# Exploring a minibinder for a Sphingomonas acyl carrier protein

The target is an acyl carrier protein from Sphingomonas.

Target sequence: MLDRLGLGGDGDEIEAIEDVERDFHVKIETTTAIEWRTVGDVYNALLLVLPDYVKAQPTTWRRFCRALCQVTGDDPEAVGRDTILIGRPWGVIAGIRRLFGR

Starting minibinder: SSLKEKIEKAFDEFYKELAKAIEKVKDKELKEDLEEIHQILGENAEDIESKIDALLPALITILMFLNQYEGLEDVRKAAKELAKLIKEYKKQ

Predicted complex (target, then binder):
């Protein structure tokens, strides 16, 4: 099970959420996005806006993981609910530095 | 503009709170990571107004990074206030 996604530092967190929204044709409430820590946190936010019949499908979790992982290229089959959204510190720091052109 | 001045003041407050958090943190690896983030922010502080477009995604990343740890409420609050002001500025 993957410990962390490779998100961080260059806006790909926003892109990842938008990919999920696009795939499921919903708008995820993102006013609390800055409080999210794990993939499970994002999934819970998605569940709040999904139609009941989509939530009931056994494939919804893996569909969500595929959409979420599109920007980073992480293996969606390796993702768990406790997988941390933000990447390893060296990658996060490198991403922040790239945003400032360094 | 007055909003740009508020952003500069909020950046200075966030930068100060980050330094305070670094002093308090006991985990060596976290302290070193925060020190590096603090250095990146300091290197860009002189022209932070020209870097507003980079600052918002950086703050989001920093906040998500900080969410992994407990006890960093003051720095998180300062980052959230700064992010709020930047979002307001970008709506113009």
């Amino acid at each position: 099970m993957l410990d962390r996604l490779g998100l961080g530092g260059d806006g790909d967190e926003i892109e990842a959420i938008e990919d999920v929204e696009r795939d499921f044709h919903v708008k995820i409430e993102t006013t609390t996005a800055i409080e999210w820590r794990t993939v499970g946190d994002v999934y819970n936010a998605l569940l709040l806006v999904l139609p009941d019949y989509v939530k009931a499908q056994p494939t919804t979790w893996r569909r969500f993981c595929r959409a979420l992982c599109q920007v980073t290229g992480d293996d969606p089959e390796a993702v768990g609910r406790d997988t941390i959204l933000i990447g390893r510190p060296w990658g996060v720091i490198a991403g922040i530095r790239r945003l400032f052109g360094r | 503009s007055s909003l740009k001045e508020k952003i500069e003041k909020a950046f200075d407050e966030f930068y100060k709170e980050l330094a305070k958090a670094i002093e308090k943190v006991k985990d060596k690896e976290l302290k070193e990571d925060l020190e590096e983030i603090h250095q990146i922010l300091g290197e860009n502080a002189e022209d932070i107004e020209s870097k507003i477009d980079a600052l918002l995604p950086a703050l989001i990343t920093i906040l998500m990074f900080l969410n992994q740890y407990e006890g960093l409420e003051d720095v998180r609050k300062a980052a959230k206030e700064l992010a709020k002001l930047i979002k307001e500025y970008k709506k113009q």

None of these binders has been made or tested, so every structure and binding effect here is a prediction.

## Round 1

The replacement I60->V, in the binder's third helix, leaves predicted binding about unchanged. Isoleucine rests against target I14, while valine, one carbon smaller, only grazes target E13. That nonpolar contact seems to matter little here, and the starting design remains the running best.

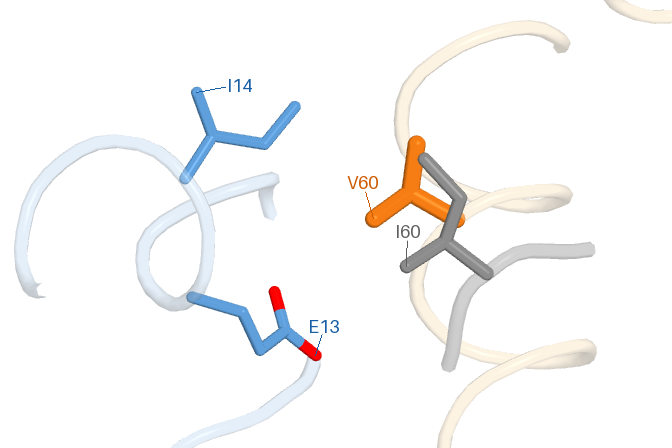
I60->V near target E13 and I14, with the old side chain in gray, the new one in orange and target residues in blue. The close-ups each come from a single predicted structure, whose polar contacts are dashed; the description keeps to bonds found in a majority of the models.

## Round 2

Together, D33->S, L55->A and K80->E give a poorer predicted binder. In the running best, D33 lies against target P89 and I93, L55 brushes target F100, and K80 touches target I34 and forms a salt bridge with target E35. The variant cannot be placed reliably. Smaller side chains and an acid facing E35 are plausible causes, and the set is dropped.

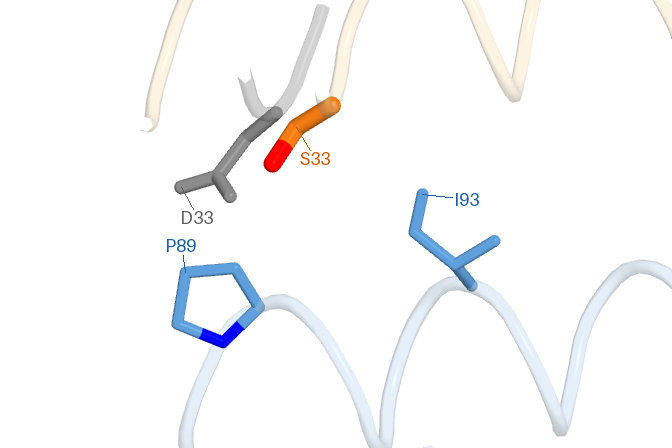
D33->S with target P89 and I93.

## Round 3

With D33->S, E43->P and N67->P, the design is far less likely to bind, by the model. No dependable binding arrangement emerges. Binder E43 only skims target R102, but N67 hydrogen-bonds to the backbone of target I34 and W36, which proline's side chain cannot do. Prolines may also distort the second and third helices. None of these replacements is kept.

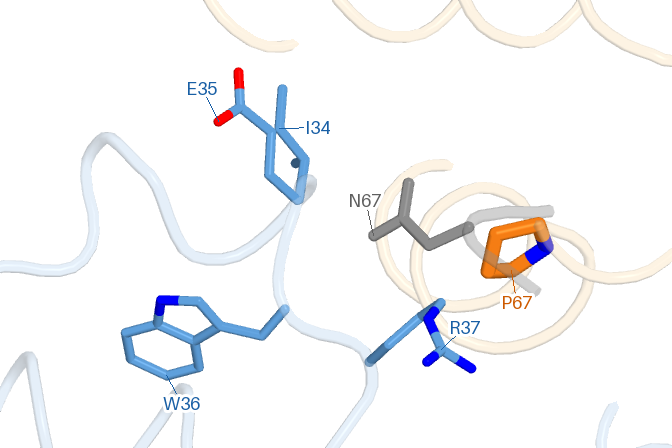
N67->P beside target I34, E35, W36 and R37.

## Round 4

E36->Y, L55->Y and N67->Y are predicted to destabilize the complex. The variant's position on the target is uncertain. Tyrosine cannot reproduce the salt bridge from binder E36 to target R97, and it may be too bulky where N67 meets the target backbone or L55 approaches target F100. The running best stands.

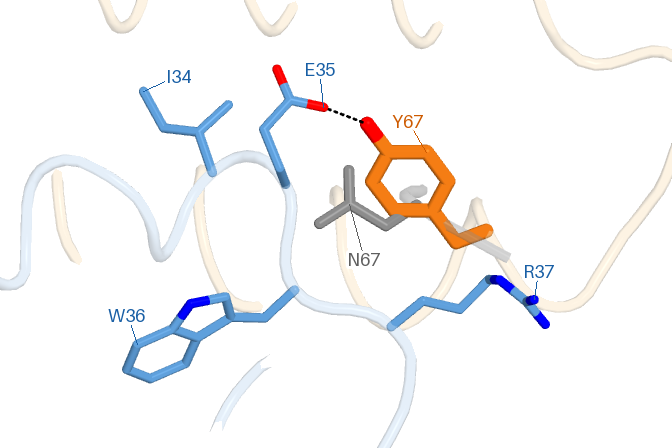
N67->Y with target I34, E35, W36 and R37.

## Round 5

A83->L, in the fourth helix, makes a better predicted binder. Neither alanine nor leucine touches the target consistently, so direct contact does not explain the gain. Elsewhere, binder L55 settles against target F100 and binder R76 forms a salt bridge with target E35. The larger side chain may adjust how the binder's helices sit together. This becomes the running best.

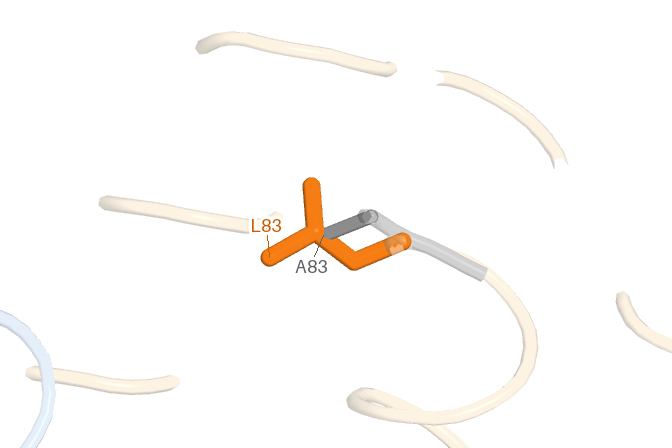
A83->L, with no target residue close enough to be drawn.

## Round 6

Combining I60->V, Q68->V and K91->A makes the design less likely to bind, by the model. V60 reaches target I34, and position 91 stays clear of the interface. Valine at 68 gives up glutamine's hydrogen bond to target R4 and only skims target I84 and I86, while binder D33 loses target P89 and I93. These losses may outweigh the new contact, and the set is discarded.

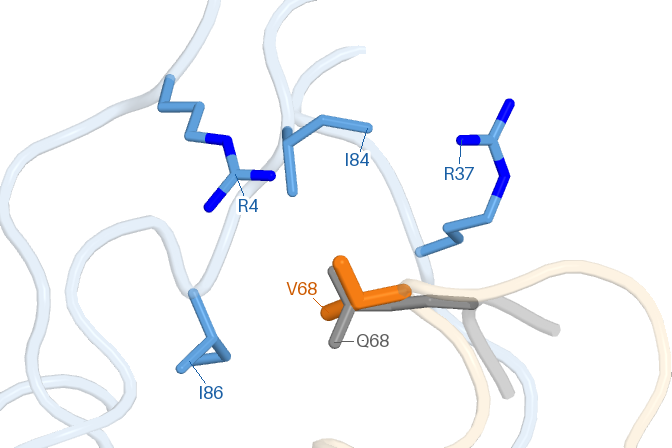
Q68->V near target R4, R37, I84 and I86.

## Round 7

D33->Q, P57->K and T61->L are predicted to stabilize the complex. Q33 keeps target I93 and trades P89 for W90, a tryptophan that binder E29 and E32 now also reach. K57 touches target L99 as proline did, and probably suits the helix better. L61 gives up threonine's hydrogen bonds to target G9 and E13 but lies against E13 and I96.

The credit cannot be divided, and all three replacements join the running best.

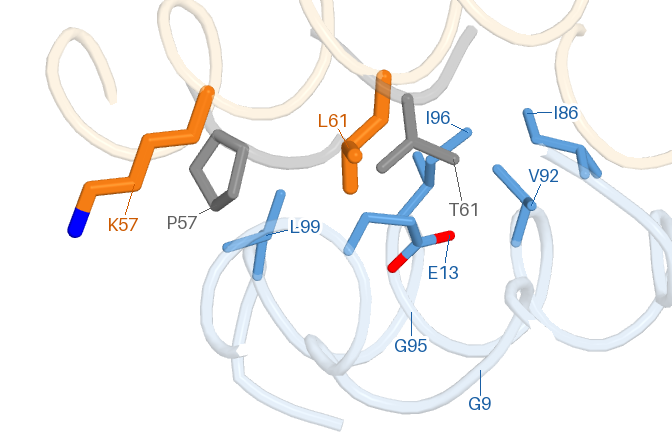
T61->L and P57->K among target residues including G9, E13, I96 and L99.

## Round 8

A poorer predicted binder comes from E32->R, K57->D and L61->F. Positions 32 and 57 still touch target W90 and L99, respectively. F61 leaves target E13 and spreads across D10, G95, I96 and L99. Meanwhile, binder F65 loses target I93, and binder N67 loses its hydrogen bond to the backbone of target I34. The bigger ring may displace the third helix. The running best is unchanged.

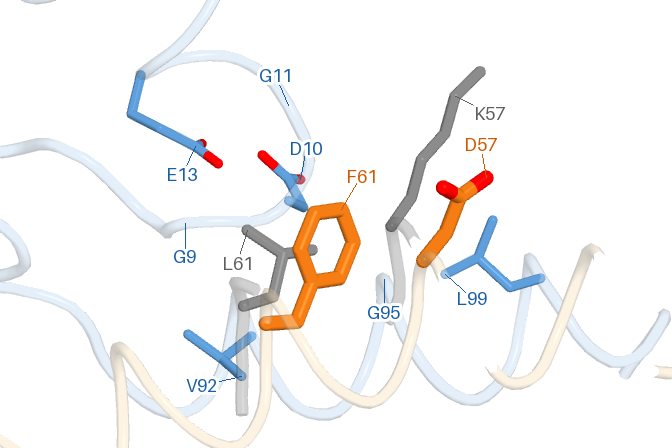
L61->F and K57->D near target D10, E13, G95 and L99.

## Round 9

With D47->S, I60->V and K84->E, the design is far more likely to bind, by the model. Loop position 47 stays off the target. I60 only brushed target A33 and I34, whereas V60 nestles against I14 and T30. E84 reaches target T31, which lysine did not, and binder L61 gains target I14.

All three are carried forward. Valine at 60 made little difference alone in round 1, so the gain may depend on its companions or on earlier replacements.

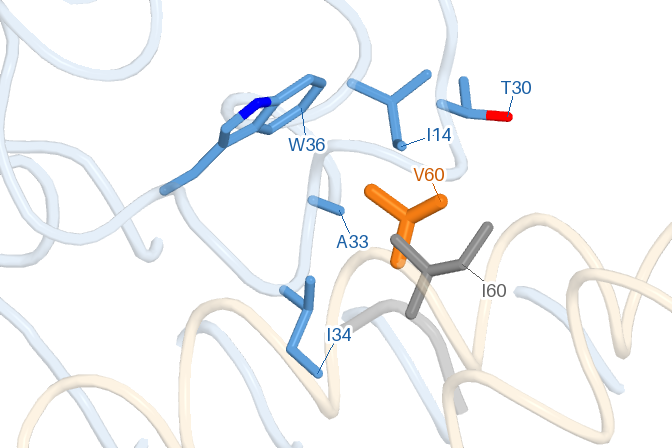
I60->V with target I14, T30, A33, I34 and W36.

## Round 10

Q33->D, I40->Y and L63->I are predicted to destabilize the complex severely. Y40 keeps isoleucine's partners, target I96, R97 and F100, while I63 retains target I34 but loses A33. D33 hardly reaches target I93, and binder positions 29, 32 and 33 all let go of target W90. Since those W90 contacts arrived with Q33, its removal is a plausible cause, though it is not isolated. The set is dropped.

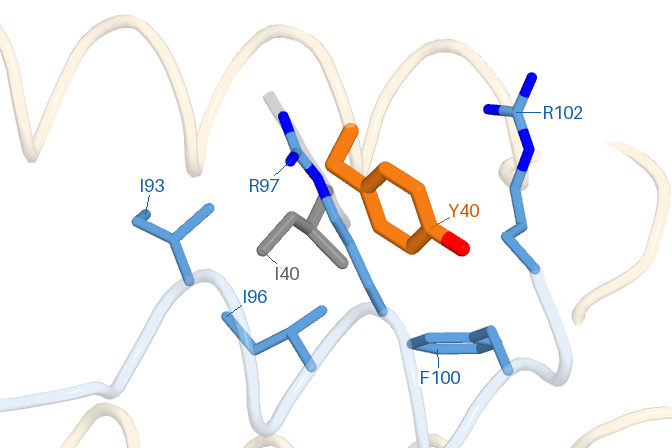
I40->Y against target I93, I96, R97, F100 and R102.

## Round 11

On its own, E36->Q gives a far poorer predicted binder. Glutamine still touches target I93, but the salt bridge to target R97 becomes a neutral hydrogen bond, and the side chain no longer rests along that arginine. The two residues are nearly the same size, which points to the negative charge as the feature that matters. E36 stays.

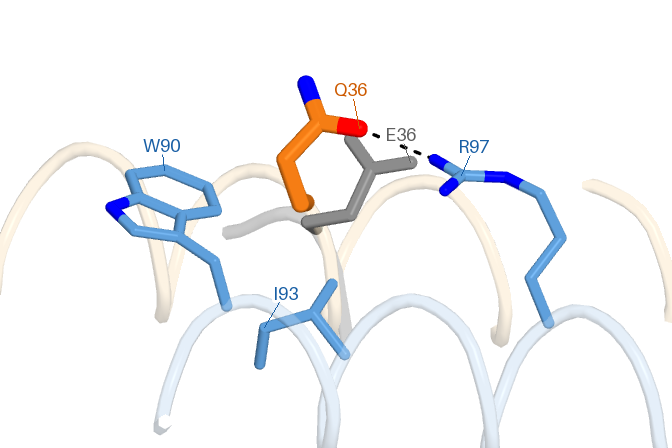
E36->Q beside target W90, I93 and R97.

## Round 12

E84->V makes the design more likely to bind, by the model. Both side chains sit against target T31, but valine may suit threonine's methyl group better, without holding a charge at the interface. Binder E43 also regains a salt bridge with target R97, while binder E36 loses some contact with that arginine but keeps its charge pairing. V84 enters the running best.

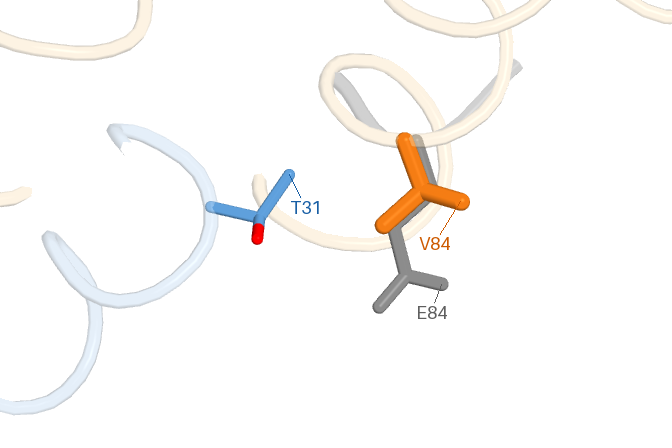
E84->V next to target T31.

## Round 13

The combination of E32->F, M64->H and Q68->Y is far less likely to bind, by the model. It yields no trustworthy complex. In the running best, E32 touches target W90, Q68 touches target I86, and M64 fits among target E13, W36, L85 and I86. A rigid, polar histidine may fill that largely nonpolar site poorly, although either of the other new rings could contribute. The set is not kept.

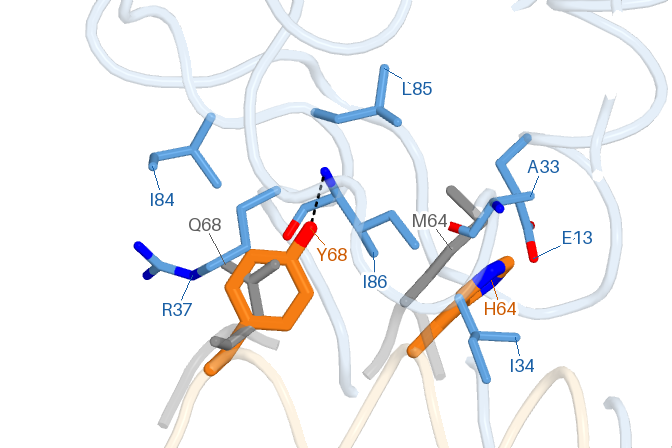
M64->H and Q68->Y near target residues including E13, L85 and I86.

## Round 14

F65->Q is predicted to destabilize the complex greatly. Phenylalanine covers target P89 and I93, whereas glutamine leaves both and touches V92. Binder E32 also loses target W90, and the salt bridges from binder E43 to target R97 and binder K87 to target E29 disappear. This patch appears to need a large hydrophobic partner, and F65 stays.

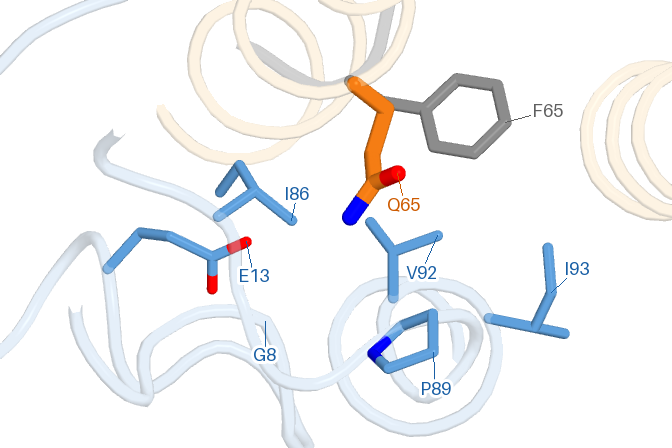
F65->Q among target residues including P89, V92 and I93.

## Round 15

E32->G, E36->R and Y69->R produce a much poorer predicted binder. G32 loses target W90, as does binder E29, and R69 lacks tyrosine's faint contact with target P89. R36 still touches target I93 but puts a positive charge beside target R97. Repulsion there would agree with round 11, though glycine may also loosen the second helix. The running best holds.

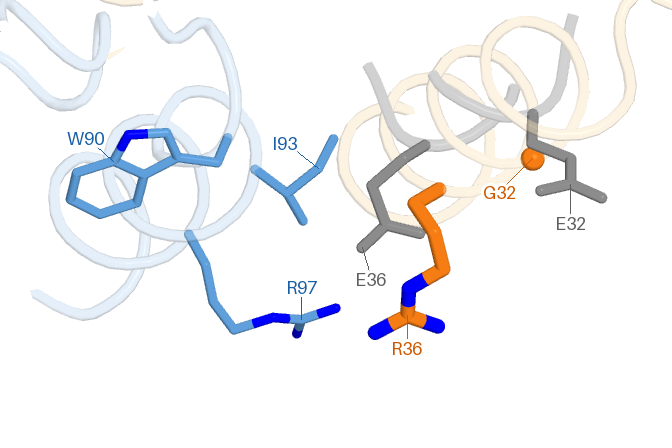
E36->R and E32->G with target W90, I93 and R97.

## Round 16

After E29->D, A54->V and Q68->K in the binder, the design is much less likely to bind, by the model. The shorter D29 loses glutamate's hydrogen bond to target W90 and hardly reaches the ring. V54 keeps target L99 and F100, but neighboring binder L55 loses F100. K68 keeps target I86 and adds P89, yet brings its positive charge near target R4. Any of these could hurt, and none is retained.

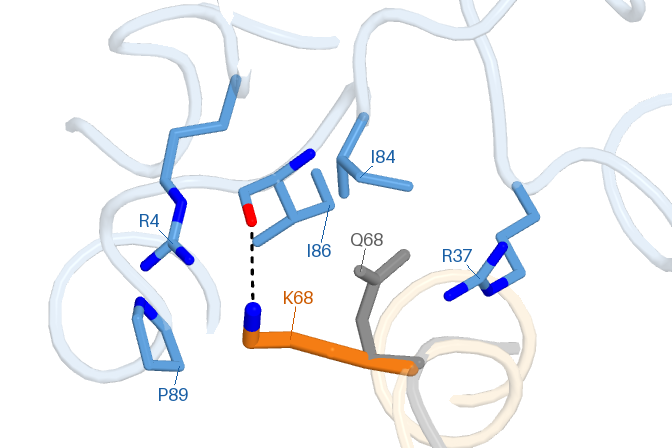
Q68->K near target R4, R37, I84, I86 and P89.

## Round 17

Binder E29->A alone is predicted to destabilize the complex. Glutamate both lies against target W90 and hydrogen-bonds to it, while alanine does neither. Binder E36 picks up contact with W90, apparently without compensating. Together with the aspartate variant, this suggests that position 29 needs reach as well as a hydrogen-bond acceptor. E29 stays.

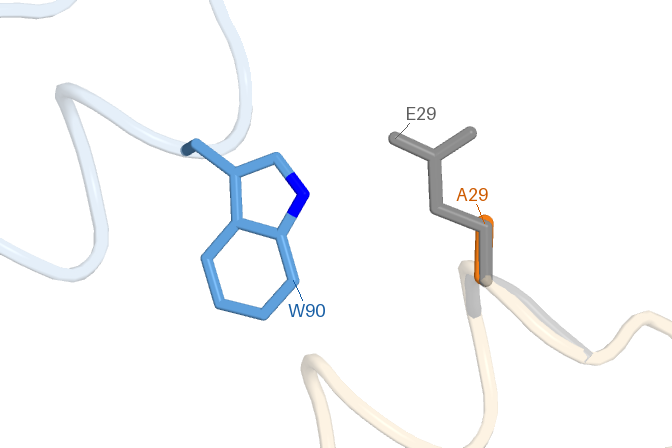
E29->A beside target W90.

## Round 18

L63->R, F65->R and V84->A give a far poorer predicted binder. The model finds no convincing placement. The original side chains meet mostly nonpolar surfaces: L63 at target A33 and I34, F65 at target P89 and I93, and V84 at target T31. Charged arginines probably fit these poorly, and alanine offers less surface. The set is dropped.

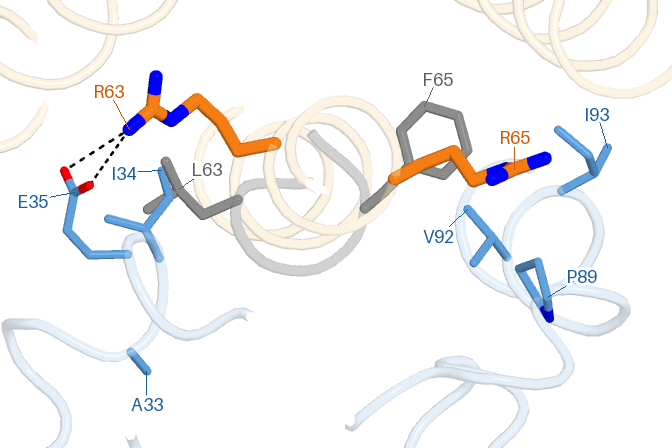
F65->R and L63->R near target residues including A33, I34, P89 and I93.

## What this target wants from a binder

The overall best design comes from round 12 and carries D33->Q, D47->S, P57->K, I60->V, T61->L, A83->L and K84->V. It is a far better predicted binder than the start, with a confidently modelled interface.

Final minibinder: SSLKEKIEKAFDEFYKELAKAIEKVKDKELKEQLEEIHQILGENAESIESKIDALLKALVLILMFLNQYEGLEDVRKAAKELLVLIKEYKKQ

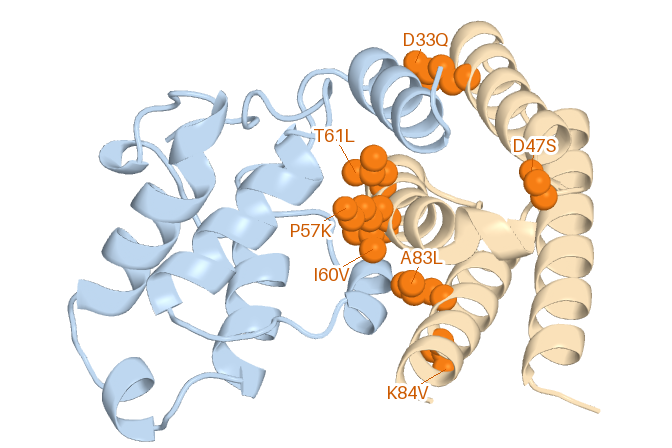
The whole final complex, with the target in pale blue, the binder in pale orange and side chains that differ from the start as orange spheres.

Single replacements give the clearest guidance. The predictions favor binder E36 as a negative partner for target R97, F65 as a large hydrophobic cover for target P89 and I93, and E29 as a long hydrogen-bond acceptor for target W90. They also favor nonpolar L83 and V84, both beside target T31 in the final complex.

Other preferences rest on grouped replacements and modelled contacts, so they are less certain. Binder E32 and Q33 help surround target W90. Nonpolar I37, I40, A54, L55 and L61 cover the target face bearing I96, L99 and F100. Binder V60, L63 and M64 meet the region around target I14, I34, L85 and I86, while binder N67 supplies an amide for hydrogen bonds to the target backbone.

The predictions argue against removing or reversing the charge at binder position 36, shortening 29, or putting a polar side chain at 65. More tentatively, they disfavor positive charge near target R4, new prolines within the helices, and aromatic rings at binder positions 61, 64 and 67.